The site on the 32 kDa subunit of replication protein A posed a mixed chemical problem. A helix end, a short strand and nearby loops put acidic side chains beside aromatic rings and exposed backbone, so the binder, a nanobody, had to cover nonpolar surface without stranding polar groups. The structures and all changes in binding described here came from computation, not experiment.

Target sequence: GPGSANGLTVAQNQVLNLIKACPRPEGLNFQDLKNQLKHMSVSSIKQAVDFLSNEGHIYSTVDDDHFKSTDAE

Starting nanobody: QVQLVESGGGSVQPGESLRLSCQASGRIDKIVVMAWYRQAPGKQRELVARILSGGYTNYGDSAWGRFTISRDNTRNTVYLQMTSLNVEDTAVYYCNGKILYRDGGPRVENYWGRGTQVTVSS

Predicted starting complex, target first:
């Protein structure tokens, strides 16, 4: 099923899905994540981004605050 | 360029085990995903197993509980340990790699091996 069996938390999946959905060439930036995930603290969003990056789900693009998914190519 | 070369395929009887290997060579900057897919005659290619750079793994439905993906980063090699094989596992097994390059801007390049045949028959 959608995201339920992938071993990621709800928060991690929410962050990953937003990053995957961004059409911009530079990817989704951290401010966009904050604006779209108002139910999450800045610290929780950062922890999710760090985890997804370390695990290889996402990578930084034009700077440390812009992200794309490794699956989006 | 990058080459992915699979090995370890062959013919086995039901219930037996095989270990597939896939070695990446060439310009290997950062491997972000390595995966095994398979394709039986007349069927669509399907995911068998996937491992991300951080060690997260994901398995296709047909492989769950019987197959294990692992890697050796010092050799740029990924393995698929297959146990309890049955006739439905007969297929060509393909290695897939996604590699991140940062020259000229960050991008992920997708590579496929030529495949290795696995045949399970009595």
């Amino acid at each position: 099923g959608p995201g339920s069996a992938n071993g990621l938390t709800v928060a991690q999946n929410q962050v990953l899905n937003l990053i995957k959905a961004c059409p911009r060439p530079e990817g989704l930036n951290f401010q966009d994540l904050k604006n779209q995930l108002k139910h999450m603290s800045v610290s929780s969003i950062k922890q999710a981004v760090d985890f997804l990056s370390n695990e290889g789900h996402i990578y930084s693009t034009v700077d440390d605050d812009h992200f794309k998914s490794t699956d989006a190519e | 360029q990058v080459q992915l070369v699979e090995s370890g395929g062959g013919s086995v009887q039901p219930g037996e085990s095989l270990r597939l290997s896939c070695q990446a060579s060439g310009r290997i900057d950062k491997i972000v995903v390595m995966a095994w897919y398979r394709q039986a005659p007349g069927k669509q290619r399907e995911l068998v197993a996937r491992i991300l750079s951080g060690g997260y793994t994901n398995y296709g439905d047909s492989a769950w509980g019987r197959f294990t993906i692992s890697r050796d980063n010092t050799r740029n090699t990924v393995y698929l340990q297959m146990t309890s094989l049955n006739v439905e596992d007969t297929a060509v097994y393909y290695c897939n790699g996604k590699i991140l390059y940062r020259d000229g801007g960050p991008r992920v390049e997708n590579y496929w091996g030529r495949g290795t045949q696995v045949t399970v028959s009595s």

Numbering is sequential along each chain and follows no antibody scheme. In the starting model, the nanobody's CDR2 lay against the target's Asn6, Gly7 and Glu55 to His57, and reached its Asp71. CDR1 met the target's Thr70, and CDR3 ran along the strand around Tyr59. This design began as the current lead, against which each trial was judged.

Trial 1 combined Tyr56Arg in CDR2 with Arg107Lys in CDR3. Tyr56 had packed against the target's Asn6, Gly7 and His57 and hydrogen-bonded to the Asn6 backbone, while Arg107 only grazed Tyr59. The pair was predicted to be neutral. Arg56 lay against the target's Gly7 and Leu8, bonded to the Gly7 backbone and formed a salt bridge with Glu55, perhaps offsetting the lost ring. Lys107 made no lasting contact.

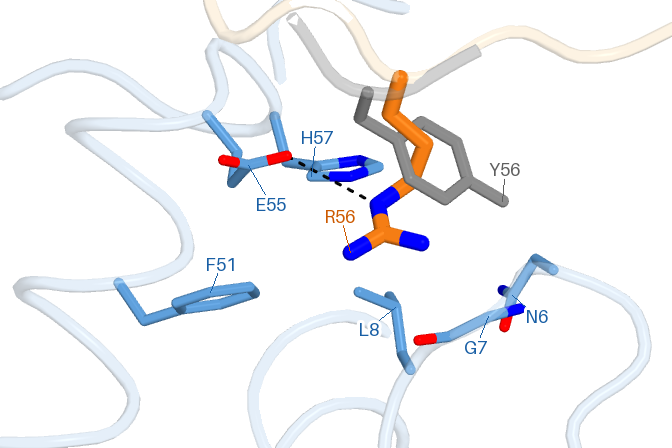
Tyr56Arg near the target's Gly7, Leu8 and Glu55, with the old side chain gray, the new one orange and target residues blue. Only one of the repeated predictions is pictured each time, with dashes for its possible hydrogen bonds; the discussion ignores those that don't recur across predictions.

Trial 2 replaced the same tyrosine through Tyr56Thr and added Lys98Tyr at a CDR3 residue that brushed the target's Thr70. Predicted affinity was lower, and no reliable binding mode emerged. Threonine may have been too short to cover the tyrosine's patch, though either edit could have been responsible.

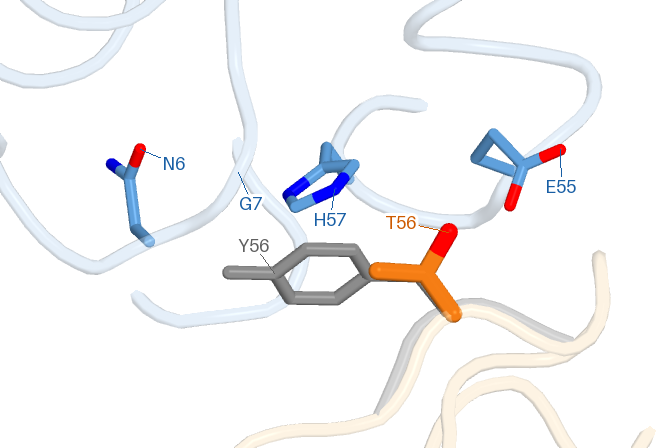
Tyr56Thr laid onto the earlier pose, near the target's Asn6, Gly7 and His57.

Trial 3 made Arg50Lys and Gly54His in CDR2. Arg50 had formed a salt bridge with the target's Asp71, and Gly54 a backbone-to-backbone hydrogen bond with Glu55. The edits were predicted to destabilize the complex, and the nanobody could not be placed with confidence. Histidine might have crowded that close backbone approach.

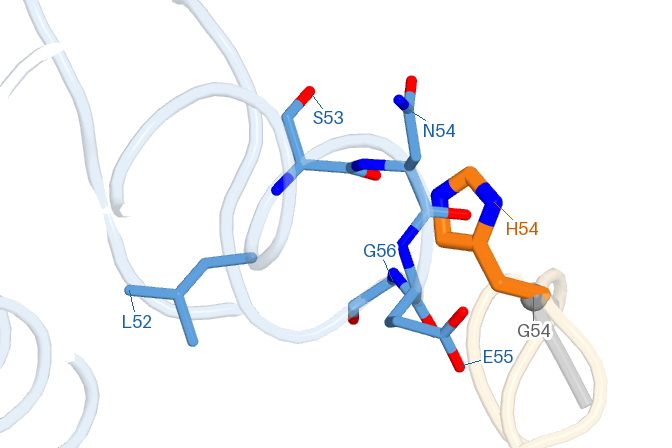
Gly54His laid onto the earlier pose, beside the target's Asn54, Glu55 and Gly56.

In trial 4, Lys98Asn and Arg107Gly changed the residues that skimmed the target's Thr70 and Tyr59. The pair was predicted to be deleterious and left the pose uncertain. Such faint contacts hardly explained this, although losing positive charge near an acidic site may have mattered.

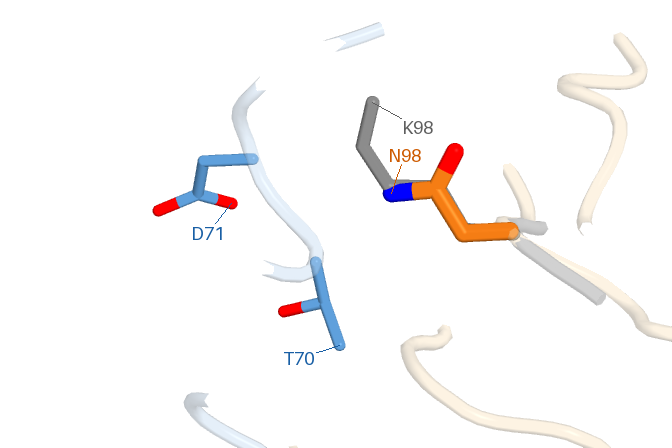
Lys98Asn laid onto the earlier pose, near the target's Thr70 and Asp71.

Trial 5, Arg50Met with Arg107Trp, altered the partner of the target's Asp71 and the arginine at the edge of Tyr59. Predicted affinity fell, again without a dependable pose. Methionine cannot form a salt bridge, a plausible cost, but the tryptophan was not tested separately.

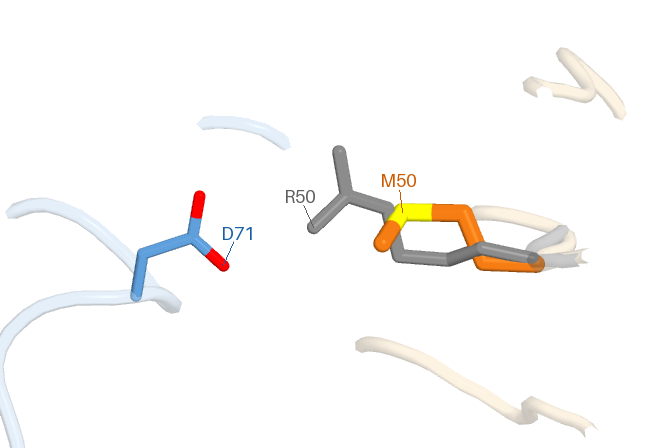
Arg50Met laid onto the earlier pose, near the target's Asp71.

Trial 6 paired Ser53Thr, at a CDR2 residue in light contact with the target's Asn54 to Gly56, with Tyr56Phe, which removed the hydroxyl from the ring beside Asn6. Predicted affinity was essentially unchanged. Phe56 kept the packing and added the target's Leu8, and both new residues hydrogen-bonded to Glu55 through backbone. The hydroxyl thus seemed dispensable.

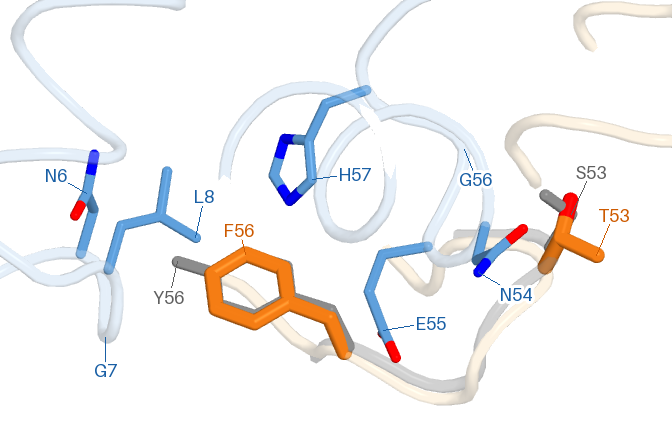
Tyr56Phe and Ser53Thr beside the target's Asn6 to Leu8 and Asn54 to His57.

Trial 7 brought Gly54Val, at the backbone link to the target's Glu55, and Pro106Ile, at a CDR3 residue resting on Thr61. The result was predicted to be neutral, but the nanobody bound in a different pose. Val54 had no steady partner, and Ile106 met the target's Pro25, Glu26 and Val62, so this said little about tolerance in the original arrangement.

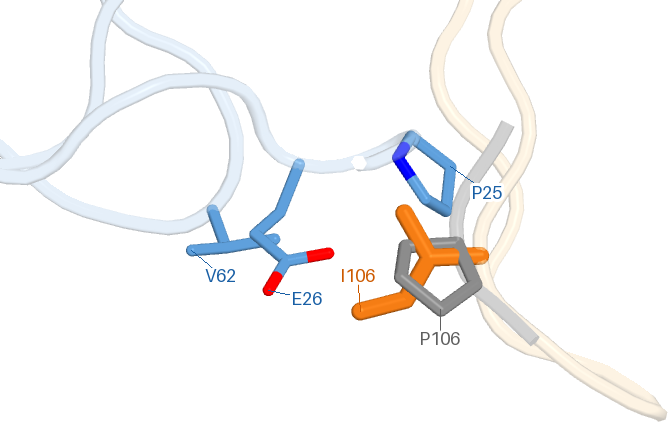
Pro106Ile near the target's Pro25, Glu26 and Val62, with the old binder laid onto the new pose.

Trial 8 tested Val33Ile alone, at a CDR1 residue that only just reached the target's Thr70. It was predicted to stabilize the complex and became the current lead. Ile33 packed against both Thr70 and Asp71, and the nanobody's Lys98 also settled against Asp71. The extra carbon probably filled a small gap.

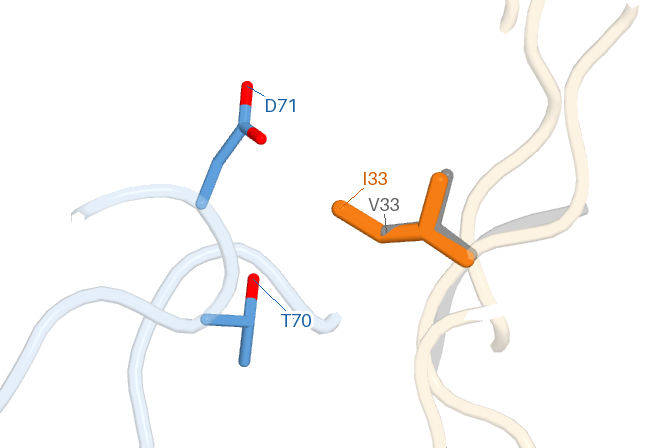
Val33Ile beside the target's Thr70 and Asp71.

Trial 9 revisited Arg50Lys, at the salt bridge to the target's Asp71, with Ser53Leu at the fringe of Glu55 and Gly56. Predicted affinity was higher, and both edits were carried forward. Lys50 kept the bridge, while Leu53 remained peripheral. The contacts did not explain the gain, but lysine's acceptability here cast suspicion on Gly54His in trial 3.

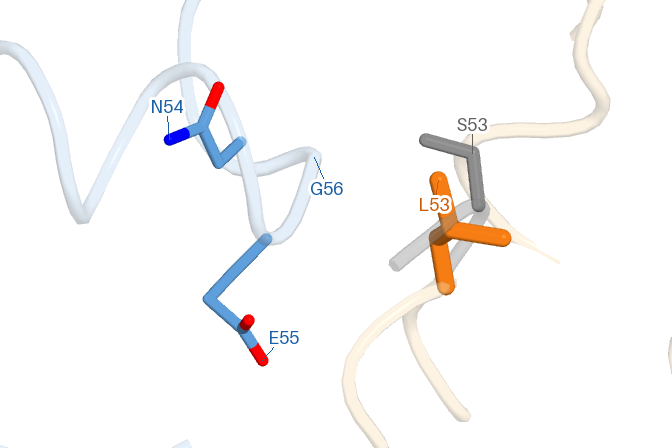
Ser53Leu beside the target's Asn54, Glu55 and Gly56.

Trial 10 introduced Leu52Phe and Thr57Ile in CDR2. Leu52 had rested on the target's His57, and Thr57 had brushed Asn6. The pair was predicted to be strongly beneficial and became the current lead. Phe52 spanned the target's His57 and Asp71, whereas Ile57 held no steady contact. The broader ring was therefore the likelier contributor, although it was not isolated.

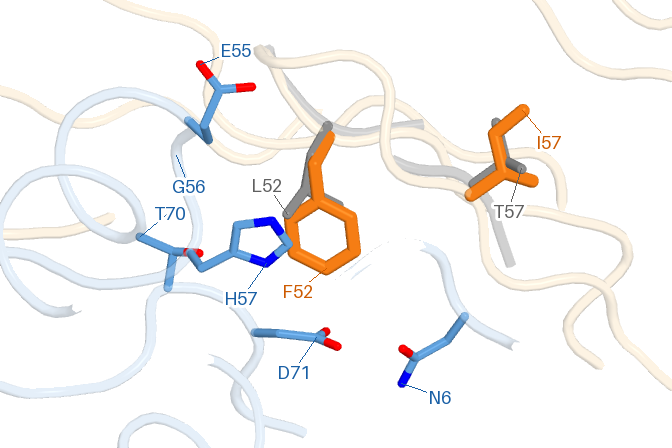
Leu52Phe and Thr57Ile near the target's Asn6, His57 and Asp71.

Trial 11 made Phe52Tyr and Tyr56Trp. Phe52 lay across the target's His57 and Asp71, while Tyr56 now covered Asn6 to Leu8 and His57 and hydrogen-bonded to Asn6. Predicted affinity was far lower. Tyr52 added a hydrogen bond to Asp71, and Trp56 reached the target's Phe51 but lost Asn6. Burying a hydroxyl or fitting the larger indole may have cost more than the new contacts returned.

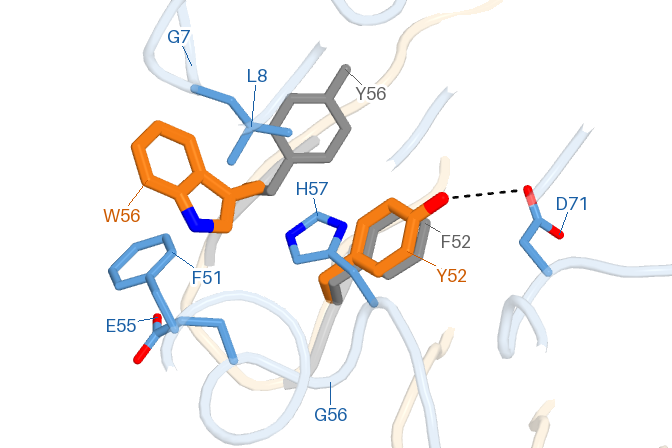
Phe52Tyr and Tyr56Trp among the target's Gly7, Leu8, Phe51, His57 and Asp71.

Trial 12 combined Val32Thr, at a CDR1 residue packed against the target's Gly56 and Thr70, with Lys50Arg at the Asp71 bridge. This was predicted to destabilize the complex greatly. Thr32 kept the same neighbors but put a hydroxyl where a methyl had been. Arg50 still paired with Asp71 but came near the target's Lys20. Both desolvation and charge repulsion were plausible causes.

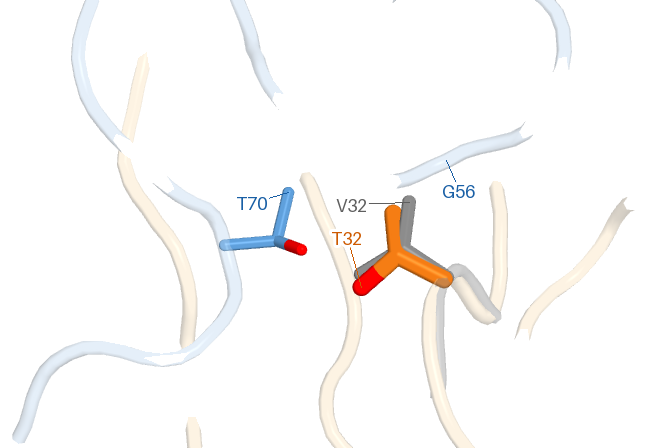
Val32Thr beside the target's Gly56 and Thr70.

Trial 13 joined Lys30Arg, at a CDR1 residue without a steady partner, to Leu53Ser, at the margin of the target's Asn54 to Gly56. The change was predicted to be neutral. Arg30 hydrogen-bonded to the backbone of the target's Ser53 and Asn54, and the nanobody's Ser53 to that of Glu55. Such bonds probably just replaced bonds to water. The apparent indifference of position 53 also hinted that lysine had driven the gain in trial 9.

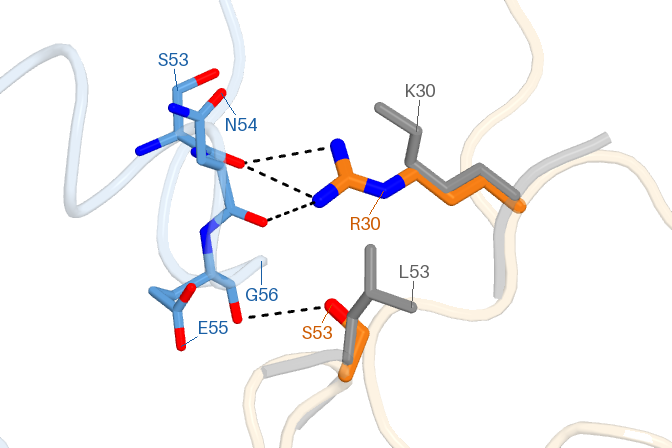
Lys30Arg and Leu53Ser along the target's Ser53 to Gly56.

In trial 14, Val32Ala and Ile33Arg altered neighbors that together covered the target's Gly56, Thr70 and Asp71. The pair was predicted to be strongly deleterious. Ala32 kept its partners with less bulk, and Arg33 formed a salt bridge with Asp71 but left Thr70. A second cation for that aspartate apparently did not compensate for thinner nonpolar packing.

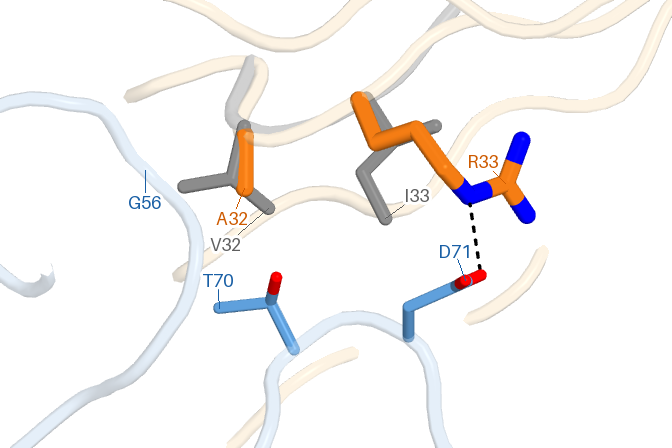
Val32Ala and Ile33Arg near the target's Gly56, Thr70 and Asp71.

Trial 15 tested Tyr56Leu alone, replacing the ring over the target's Asn6 to Leu8 and His57. Predicted affinity held about level. Leu56 packed against Asn6, Leu8 and His57 with no hydrogen bond, suggesting that neither that bond nor aromaticity was required.

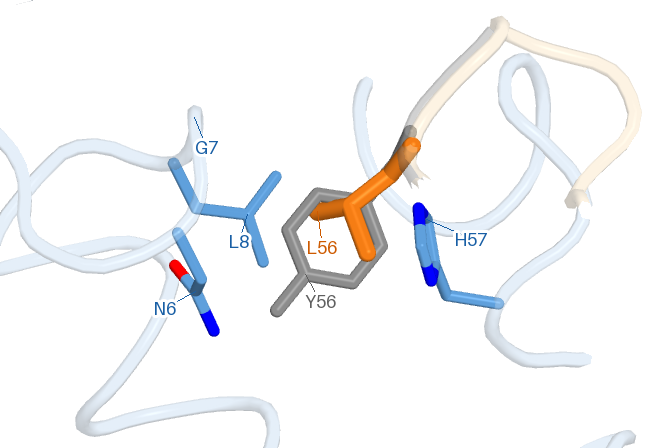
Tyr56Leu near the target's Asn6, Gly7, Leu8 and His57.

Trial 16 changed the same tyrosine through Tyr56Ile and added Leu100Phe, at a CDR3 residue resting on the target's Tyr59. The pair was predicted to destabilize the complex. Ile56 retained the tyrosine's packing partners and Phe100 stayed on Tyr59, so the contacts offered little explanation. Branching at the beta carbon, shared with threonine in trial 2, may have suited position 56 poorly, or Phe100 may have been too bulky.

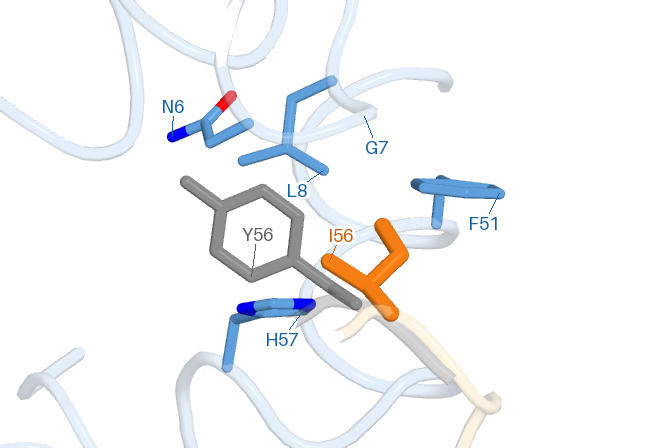
Tyr56Ile near the target's Asn6 to Leu8, Phe51 and His57.

The best design overall came from trial 10 and carried Val33Ile, Arg50Lys, Leu52Phe, Ser53Leu and Thr57Ile. Its interface was confidently modelled, and its predicted affinity was far higher than at the start.

Final nanobody: QVQLVESGGGSVQPGESLRLSCQASGRIDKIVIMAWYRQAPGKQRELVAKIFLGGYINYGDSAWGRFTISRDNTRNTVYLQMTSLNVEDTAVYYCNGKILYRDGGPRVENYWGRGTQVTVSS

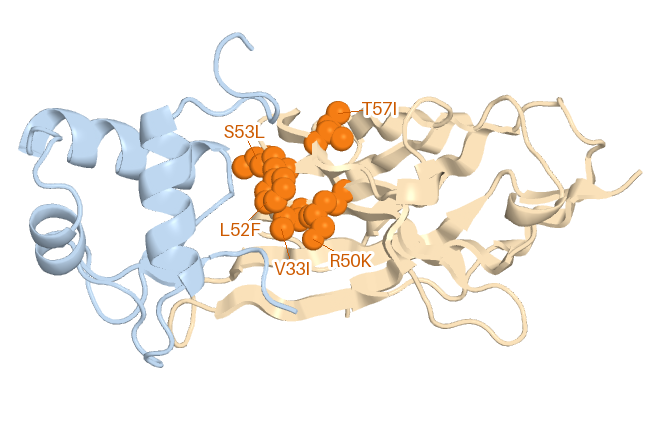
The final complex, with the target pale blue, the nanobody pale orange and side chains that differ from the start as orange spheres.

The predictions favored close nonpolar packing around one salt bridge. On the nanobody, that meant Val32 and Ile33 against the target's Thr70, Phe52 across His57 and Asp71, and Lys50 paired with Asp71. Gly54 held the backbone link to the target's Glu55, and Lys98 bonded to the Ala72 backbone. The nonpolar Leu100, Pro106 and Val108 covered the target's Tyr59. Nanobody position 56 accepted tyrosine, phenylalanine, leucine or arginine, and position 53 was permissive.

The cautions came from paired edits and were less certain. The predictions disfavored polar or smaller residues at nanobody positions 32 and 33, an uncharged residue or a return to arginine at 50, tyrosine at 52, histidine at 54, tryptophan or beta-branched residues at 56, loss of Lys98 and phenylalanine at 100. Extra hydrogen bonds and salt bridges were not in themselves enough to raise predicted affinity.